# Nanobody substitutions at a helical site on eL38

The target is eL38, a protein of the eukaryotic large ribosomal subunit. Its site comprises two helical stretches and an adjoining loop, where hydrophobic side chains lie among basic and polar ones.

Target sequence: MPKQITEIKDFLVLARRKDAKIVKIKKNSLNVKFKVRCSRYLFTLVVNDKDKAEKLKQSLPPGIQVIELK

Starting nanobody sequence: QVQLVESGGGLVQAGGSLRLSCAASGFTIRNKNAYWYRQAPGKEREWVAAIYVAFGLIEYADSVKGRFTISRDNAKNTVYLQMNSLKPEDTAVYYCYVRDRRDYWGQGTQVTVSA

A model of the two together, with the target as the first chain:
């Protein structure tokens, strides 16, 4: 099930879960979307600042697979 | 040459305190995220604490909240973990990790908490 979250802190908590295997990143013209699947939910964070999005990508835990979508 | 060196581990009784240090050389920790991880024998490495510089966040694993404090001293190029009210369950090798464009891991320092 899709869920949208609004805070970077909450995304980082999700990305550290043991069942979080893959983070998908899609850069759009106005924002960057980060998606992580935990349990049966697909969580989405929308980041409007592209510099902040790059820093979030660098803050993902070690060992998680990062896929950047076109 | 890039190095992270942890120190300050040891044997302590339950309820005691230890302060771990992680000295960085060959790069500066200013404006970089810093983390502590730990690994108990036969277990997977688990996250303990983080400083997320770009977001002004400091976060802890639920199991250590209120007992552990991550900090750093940019002038000494060092990351710290103050561990209070230690429990036998905190026994592990503690690793410093700093994220730049690359991942830097220390070699670890042993913390043993006896009942």
């Amino acid at each position: 099930m899709p869920k949208q979250i609004t805070e970077i802190k909450d995304f980082l908590v999700l990305a550290r879960r043991k069942d979080a295997k893959i983070v998908k990143i899609k850069k759009n013209s106005l924002n960057v979307k980060f998606k992580v699947r935990c349990s049966r939910y697909l969580f989405t964070l929308v980041v409007n600042d592209k510099d902040k999005a790059e820093k979030l990508k660098q803050s993902l835990p070690p060992g998680i697979q990062v896929i950047e979508l076109k | 040459q890039v190095q992270l060196v942890e120190s300050g581990g040891g044997l302590v009784q339950a309820g005691g305190s230890l302060r771990l240090s992680c000295a960085a050389s060959g790069f500066t920790i200013r404006n970089k995220n810093a983390y502590w991880y730990r690994q108990a024998p036969g277990k997977e490495r688990e996250w303990v604490a983080a400083i997320y510089v770009a977001f002004g966040l400091i976060e802890y694993a639920d199991s250590v909240k209120g007992r552990f404090t991550i900090s750093r001293d940019n002038a000494k190029n060092t990351v710290y973990l103050q561990m209070n009210s230690l429990k036998p369950e905190d026994t592990a090798v503690y690793y410093c990790y700093v994220r730049d464009r690359r991942d830097y891991w220390g070699q670890g320092t042993q913390v043993t908490v006896s009942a």

All structures and binding outcomes here are predictions, with no measurements behind them. Residues are numbered sequentially along each chain, not by an antibody scheme.

In the starting complex, the nanobody's second binding loop, CDR2, lies against both target helices, from Ile8 to Arg16 and from Lys55 to Ser59. CDR1 reaches target Ser59, while binder Tyr37, Tyr97 and Trp105 gather around target Pro62. Each variant is built on and compared with the parent, the best design at that point.

## CDR1 and CDR3 at the rim

The first variant changes asparagine 31 to glycine and alanine 34 to serine in CDR1, and arginine 101 to serine in CDR3. None of the original residues contacts the target consistently. By the model, the variant is more likely to bind, and it becomes the parent. Ser101 grazes target Gln58, and binder Arg99 now rests against that glutamine too. Removing a positive charge near a basic surface may help, but no substitution can be credited individually.

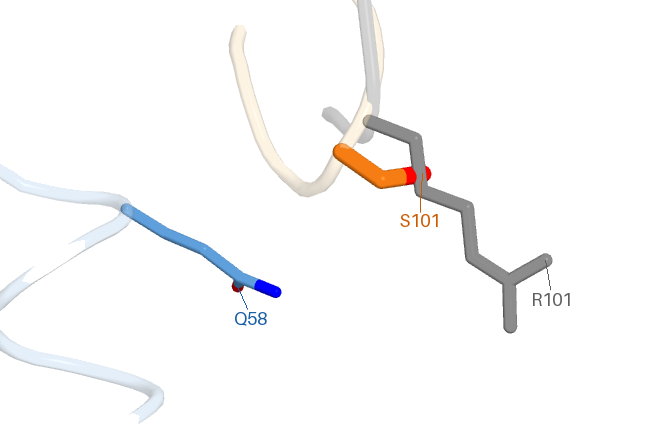
Arginine 101 to serine near target Gln58, with the old side chain gray, the new one orange and the target blue. These views use one predicted model apiece and draw its polar contacts as dashes; the text goes by what most predictions agree on, which may be fewer bonds.

## CDR2 across the helices, with the neighbouring loops

The next variant combines tyrosine 52 to valine and leucine 57 to glutamine in CDR2 with arginine 99 to isoleucine in CDR3. In the parent, Tyr52 lies against target Leu12 and Ser59 and hydrogen-bonds to Arg16, while Leu57 touches target Lys9. Arg99 meets target Gln58 and hydrogen-bonds to the Leu60 backbone. Predicted binding becomes far less likely. The model finds no reliable placement for the nanobody, so the loss cannot be traced to one contact.

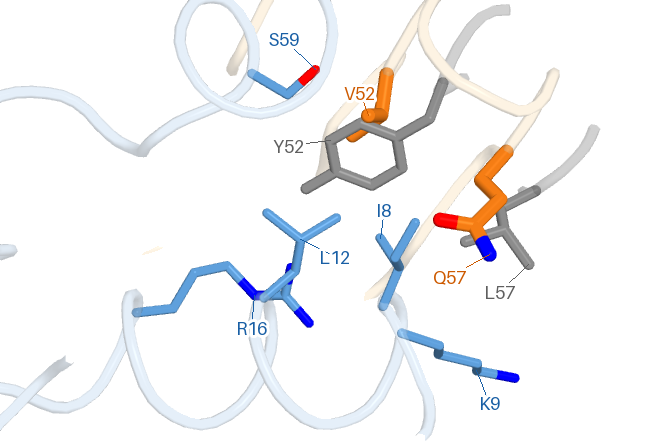
Tyrosine 52 to valine and leucine 57 to glutamine, with target Ile8, Lys9, Leu12, Arg16 and Ser59.

Another variant changes tyrosine 52 to lysine, glutamate 59 to arginine and aspartate 100 to tyrosine. Tyr52 spans both helices, Glu59 in CDR2 forms a salt bridge with target Lys9, and Asp100 in CDR3 brushes target Gln58. The model rates this combination much less likely to bind. No dependable complex emerges, plausibly in part because two new positive charges face target Lys9 and Arg16.

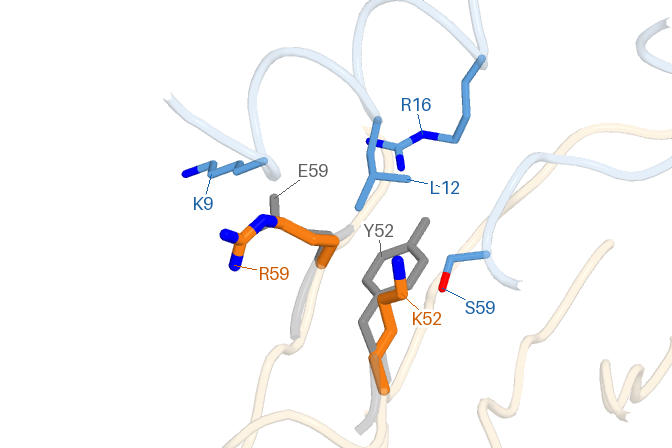
Tyrosine 52 to lysine and glutamate 59 to arginine, overlaid on the parent's pose beside target Lys9, Leu12, Arg16 and Ser59.

Tyrosine 52 to glutamine, made alone, puts a flexible amide in place of the ring that meets target Leu12, Arg16 and Ser59. This variant is far less likely to bind in the model, and its position is uncertain. Glutamine can form hydrogen bonds, but it probably lacks the reach and flat packing surface of tyrosine.

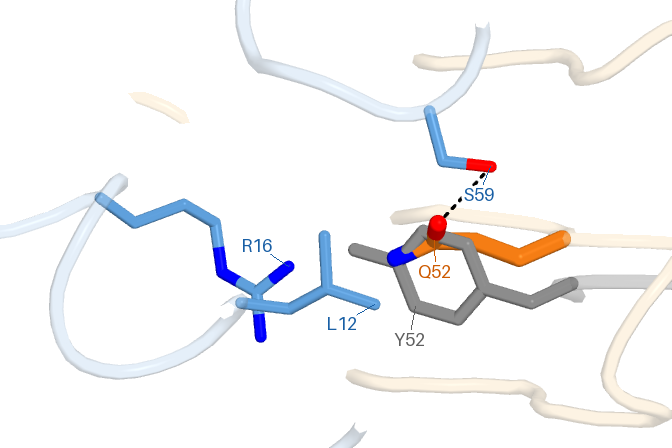
Tyrosine 52 to glutamine beside target Leu12, Arg16 and Ser59.

Tyrosine 52 to histidine comes with two CDR1 substitutions, asparagine 33 to glutamine and tyrosine 35 to phenylalanine. Alongside the Tyr52 contacts, Asn33 hydrogen-bonds to target Ser59, and Tyr35 lightly touches target Gln58 and Ser59. Binding is predicted to be less likely.

His52 keeps the packing against target Leu12 and Ser59 but hydrogen-bonds to Ser59 instead of Arg16. Gln33 gives up the Ser59 bond and lies against target Gln58, Phe35 meets target Ser59, and the salt bridge from binder Glu59 moves from target Lys9 to Arg16. Keeping an aromatic ring at position 52 may limit the loss, although the accompanying substitutions cloud that reading.

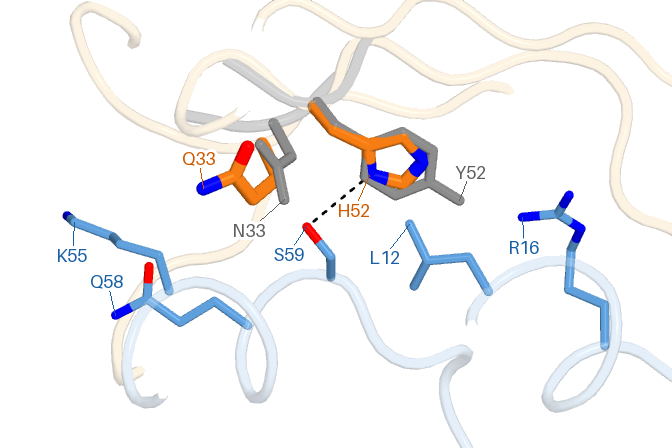
Tyrosine 52 to histidine and asparagine 33 to glutamine, with target Leu12, Arg16, Lys55, Gln58 and Ser59.

Phenylalanine 55 to leucine alters the CDR2 residue that sits among target Ile8, Lys52, Lys55 and Leu56. The modelled likelihood of binding falls sharply, and no pose is well defined. Leucine is hydrophobic but may be too small to cover this patch of aliphatic residues and lysine carbon chains.

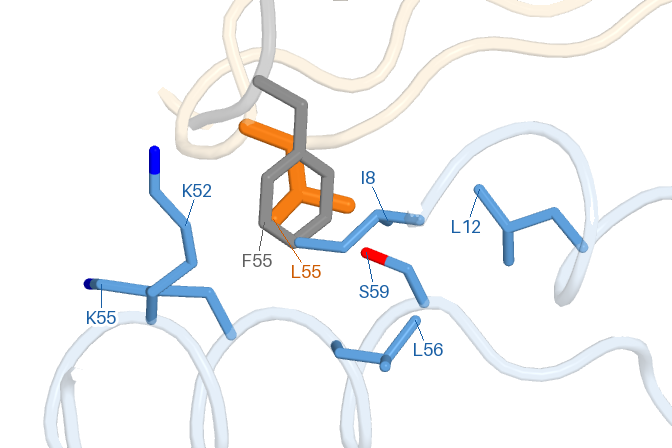
Phenylalanine 55 to leucine among target Ile8, Leu12, Lys52, Lys55, Leu56 and Ser59.

Phenylalanine 55 to leucine is next joined by tyrosine 35 to tryptophan and leucine 57 to serine. On the target, the original residues touch the hydrophobic patch, the edge of Gln58 and Ser59, and Lys9, respectively. The result is a design much less likely to bind, by the model. Trp35 rests on target Ser59, but Leu55 reaches only target Ile8, and Ser57 makes no lasting contact. Binder Glu59 loses its salt bridge to target Lys9, and binder Arg99 its packing against Gln58, suggesting that the interface loosens broadly.

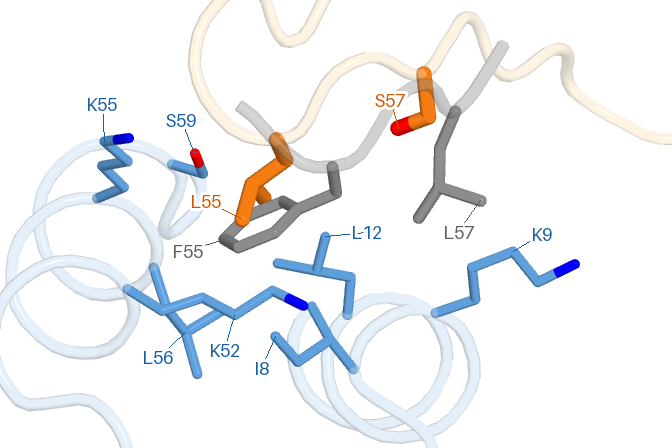
Phenylalanine 55 to leucine and leucine 57 to serine, with target residues including Ile8, Lys9, Lys55 and Leu56.

Phenylalanine 55 to isoleucine exchanges the ring lying between target Ile8 and Leu56 for a side chain that branches near the backbone. The model makes binding far less likely and cannot settle on a complex. Together with the leucine result, this suggests that the patch needs the breadth of a ring as well as hydrophobicity.

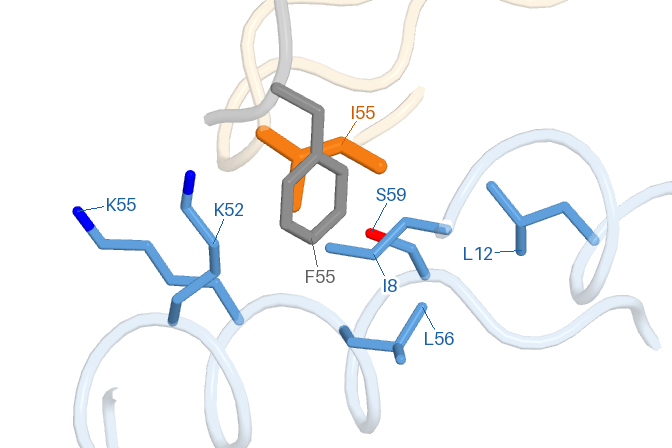
Phenylalanine 55 to isoleucine among target Ile8, Leu12, Lys52, Lys55, Leu56 and Ser59.

## Around target Gln58, Ser59 and the adjoining loop

One variant changes arginine 30 to lysine in CDR1, with arginine 99 to glutamine and aspartate 103 to glutamate in CDR3. Of these, only Arg99 engages the target consistently, at Gln58 and the Leu60 backbone. The variant is computed to be much less likely to bind, with no trustworthy pose. Its contacts make Arg99 the natural suspect, but this combination does not isolate it.

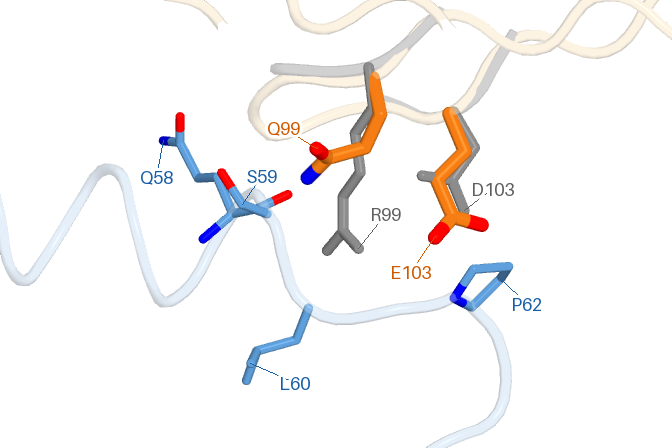
Arginine 99 to glutamine and aspartate 103 to glutamate, overlaid on the parent's pose with target Gln58, Ser59, Leu60 and Pro62.

Arginine 99 to methionine keeps a long side chain where the parent meets target Gln58 and Leu60, but removes the charged tip. By the model, binding is far less likely, and the placement is unresolved. Arginine's hydrogen-bond donors and positive charge may suit the exposed carbonyls at the end of this helix in a way that methionine cannot.

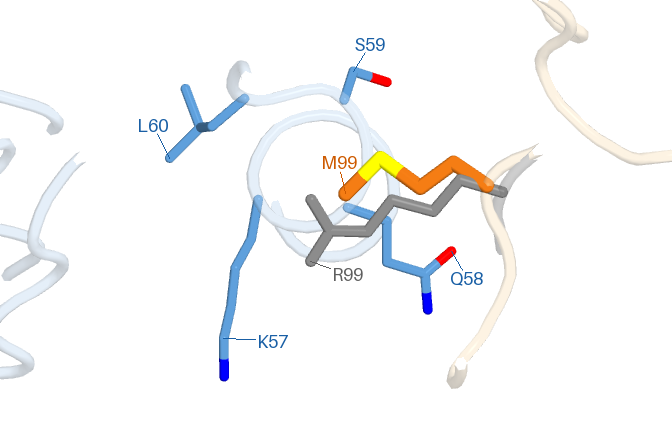
Arginine 99 to methionine, overlaid on the parent's pose beside target Lys57, Gln58, Ser59 and Leu60.

Tyrosine 52 to serine retains a hydroxyl at the CDR2 position that contacts target Ser59, Leu12 and Arg16. The predicted chance of binding drops steeply, and no reliable arrangement is found. Serine is probably too short to fill the ring's space or carry its hydroxyl to target Arg16.

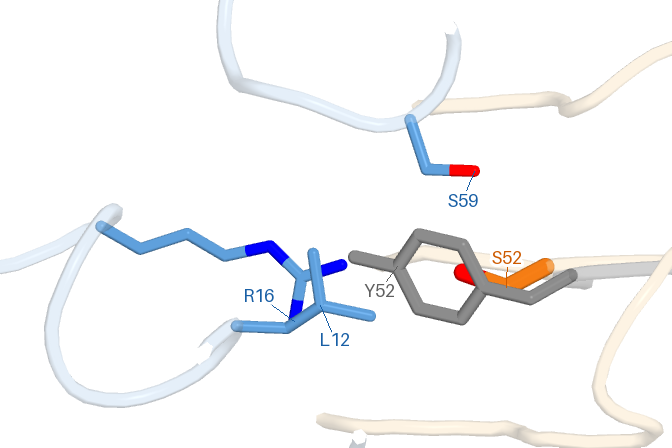
Tyrosine 52 to serine beside target Leu12, Arg16 and Ser59.

Aspartate 103 to glutamate, now alone, lengthens a CDR3 residue that has no persistent target contact. This variant is more likely to bind according to the model and becomes the parent. Glu103 just reaches target Pro62. The extra methylene may help, though so faint a contact hardly explains the gain. The result also suggests that the earlier loss with Glu103 comes from the substitutions accompanying it.

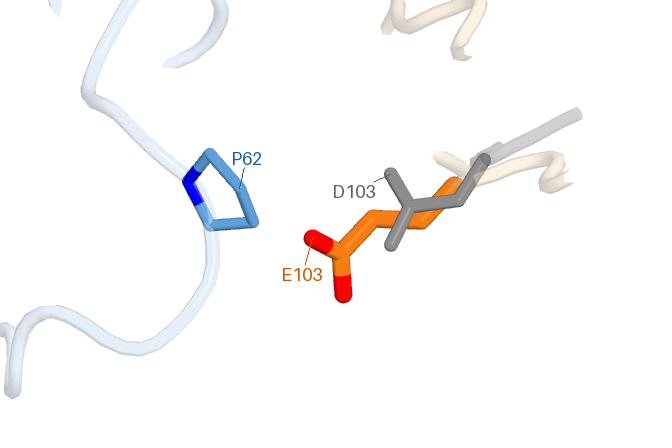
Aspartate 103 to glutamate near target Pro62.

## The central contacts of CDR2 and CDR3

On the Glu103 parent, phenylalanine 55 to tryptophan is combined with glutamate 59 to threonine and aspartate 100 to tyrosine. Here Phe55 contacts target Ile8, Lys55 and Leu56, Glu59 pairs with target Lys9, and Asp100 skims target Gln58. The model judges binding far less likely and offers no dependable pose. An oversized ring, the removal of two acidic groups near a basic surface, or both could be responsible.

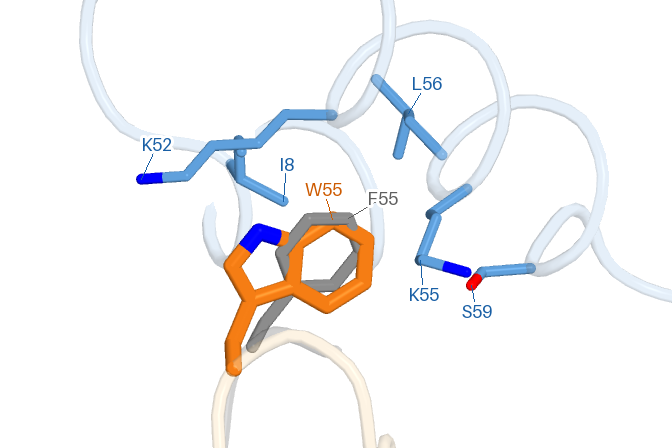
Phenylalanine 55 to tryptophan among target Ile8, Lys52, Lys55, Leu56 and Ser59.

Tyrosine 52 to glutamine recurs on this parent, where the tyrosine still touches target Leu12, Arg16 and Ser59. It leaves the design much less likely to bind in the model. Gln52 contacts target Leu12 and hydrogen-bonds to Ser59, but not to Arg16. Binder Glu59 leaves target Lys9 for Arg16. The same salt-bridge switch occurs in the histidine variant, so tyrosine may help organize the neighbouring charged contacts.

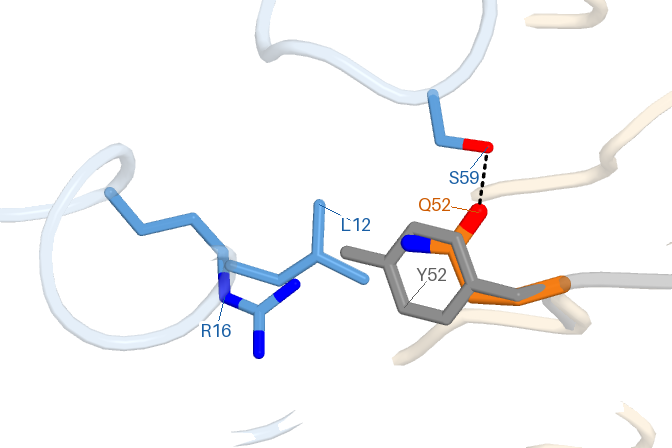
Tyrosine 52 to glutamine with target Leu12, Arg16 and Ser59.

Phenylalanine 55 to leucine is also repeated, replacing the ring against target Ile8, Lys55 and Leu56. Modelled binding is far less likely. Leu55 touches target Ile8, Lys52 and Leu56 but misses Lys55. Binder Glu59 loses its salt bridge to target Lys9, although binder Arg99 regains a bond to the target Leu60 backbone that this parent lacks. Leucine apparently reaches the patch without seating CDR2 as phenylalanine does.

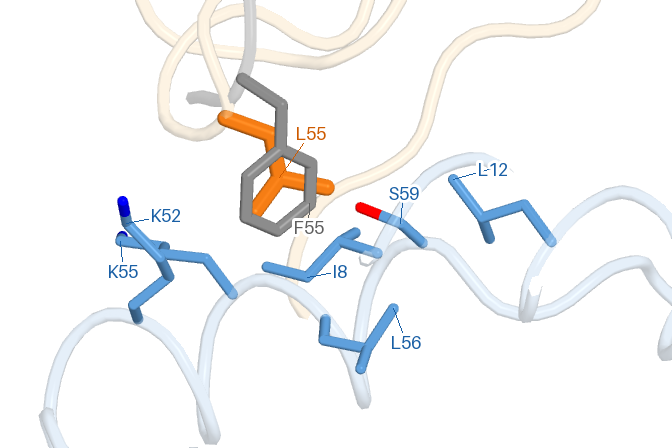
Phenylalanine 55 to leucine with target Ile8, Leu12, Lys52, Lys55, Leu56 and Ser59.

Arginine 99 to glutamine, on its own, shortens and neutralizes the side chain resting on target Gln58. The variant is predicted to be far less likely to bind and cannot be placed reliably. Because this parent lacks the bond to target Leu60, arginine's value probably extends beyond that bond to its combination of length and charge.

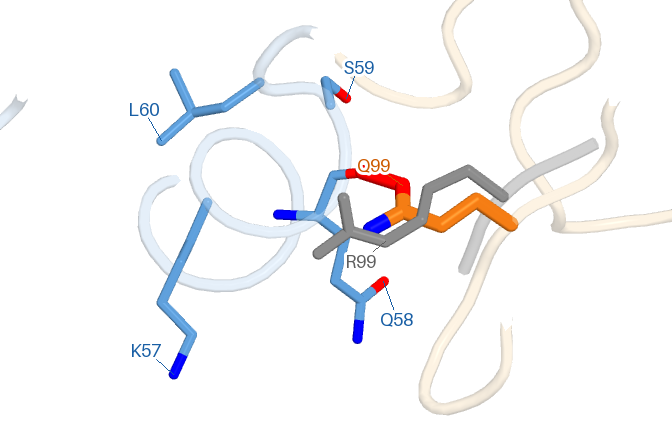
Arginine 99 to glutamine beside target Lys57, Gln58, Ser59 and Leu60.

## The interface as a whole

The best design carries asparagine 31 to glycine, alanine 34 to serine, arginine 101 to serine and aspartate 103 to glutamate. By the model, it is far more likely to bind than the starting nanobody, and its interface is predicted with confidence.

Final nanobody sequence: QVQLVESGGGLVQAGGSLRLSCAASGFTIRGKNSYWYRQAPGKEREWVAAIYVAFGLIEYADSVKGRFTISRDNAKNTVYLQMNSLKPEDTAVYYCYVRDSREYWGQGTQVTVSA

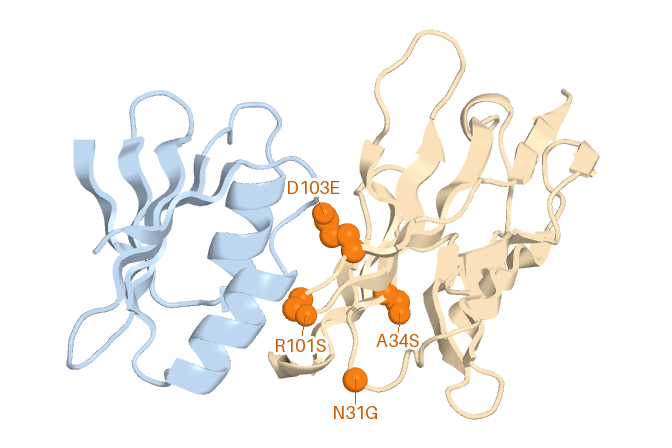
The final complex, with the target pale blue, the binder pale orange and side chains that differ from the start as orange spheres.

The predictions favor keeping three binder residues, each supported by single substitutions. Tyr52 supplies a ring for target Leu12 and Ser59 and a hydrogen bond to Arg16. Phe55 lays a flat hydrophobic surface across target Ile8, Lys55 and Leu56. Arg99 sets a long, positively charged side chain against target Gln58.

Support is weaker for binder Leu57 and acidic Glu59 beside target Lys9, and for binder Asn33 at target Ser59, because these change only in combinations. The binder's aromatic residues around target Pro62, and Trp47 against target Arg16, persist but are never varied.

The model disfavors smaller or nonaromatic residues at binder positions 52 and 55, the neutral replacements tried at 99 and, less certainly, positive charges facing target Lys9 and Arg16. Its gains come from changes at the rim, made with the central side chains left in place.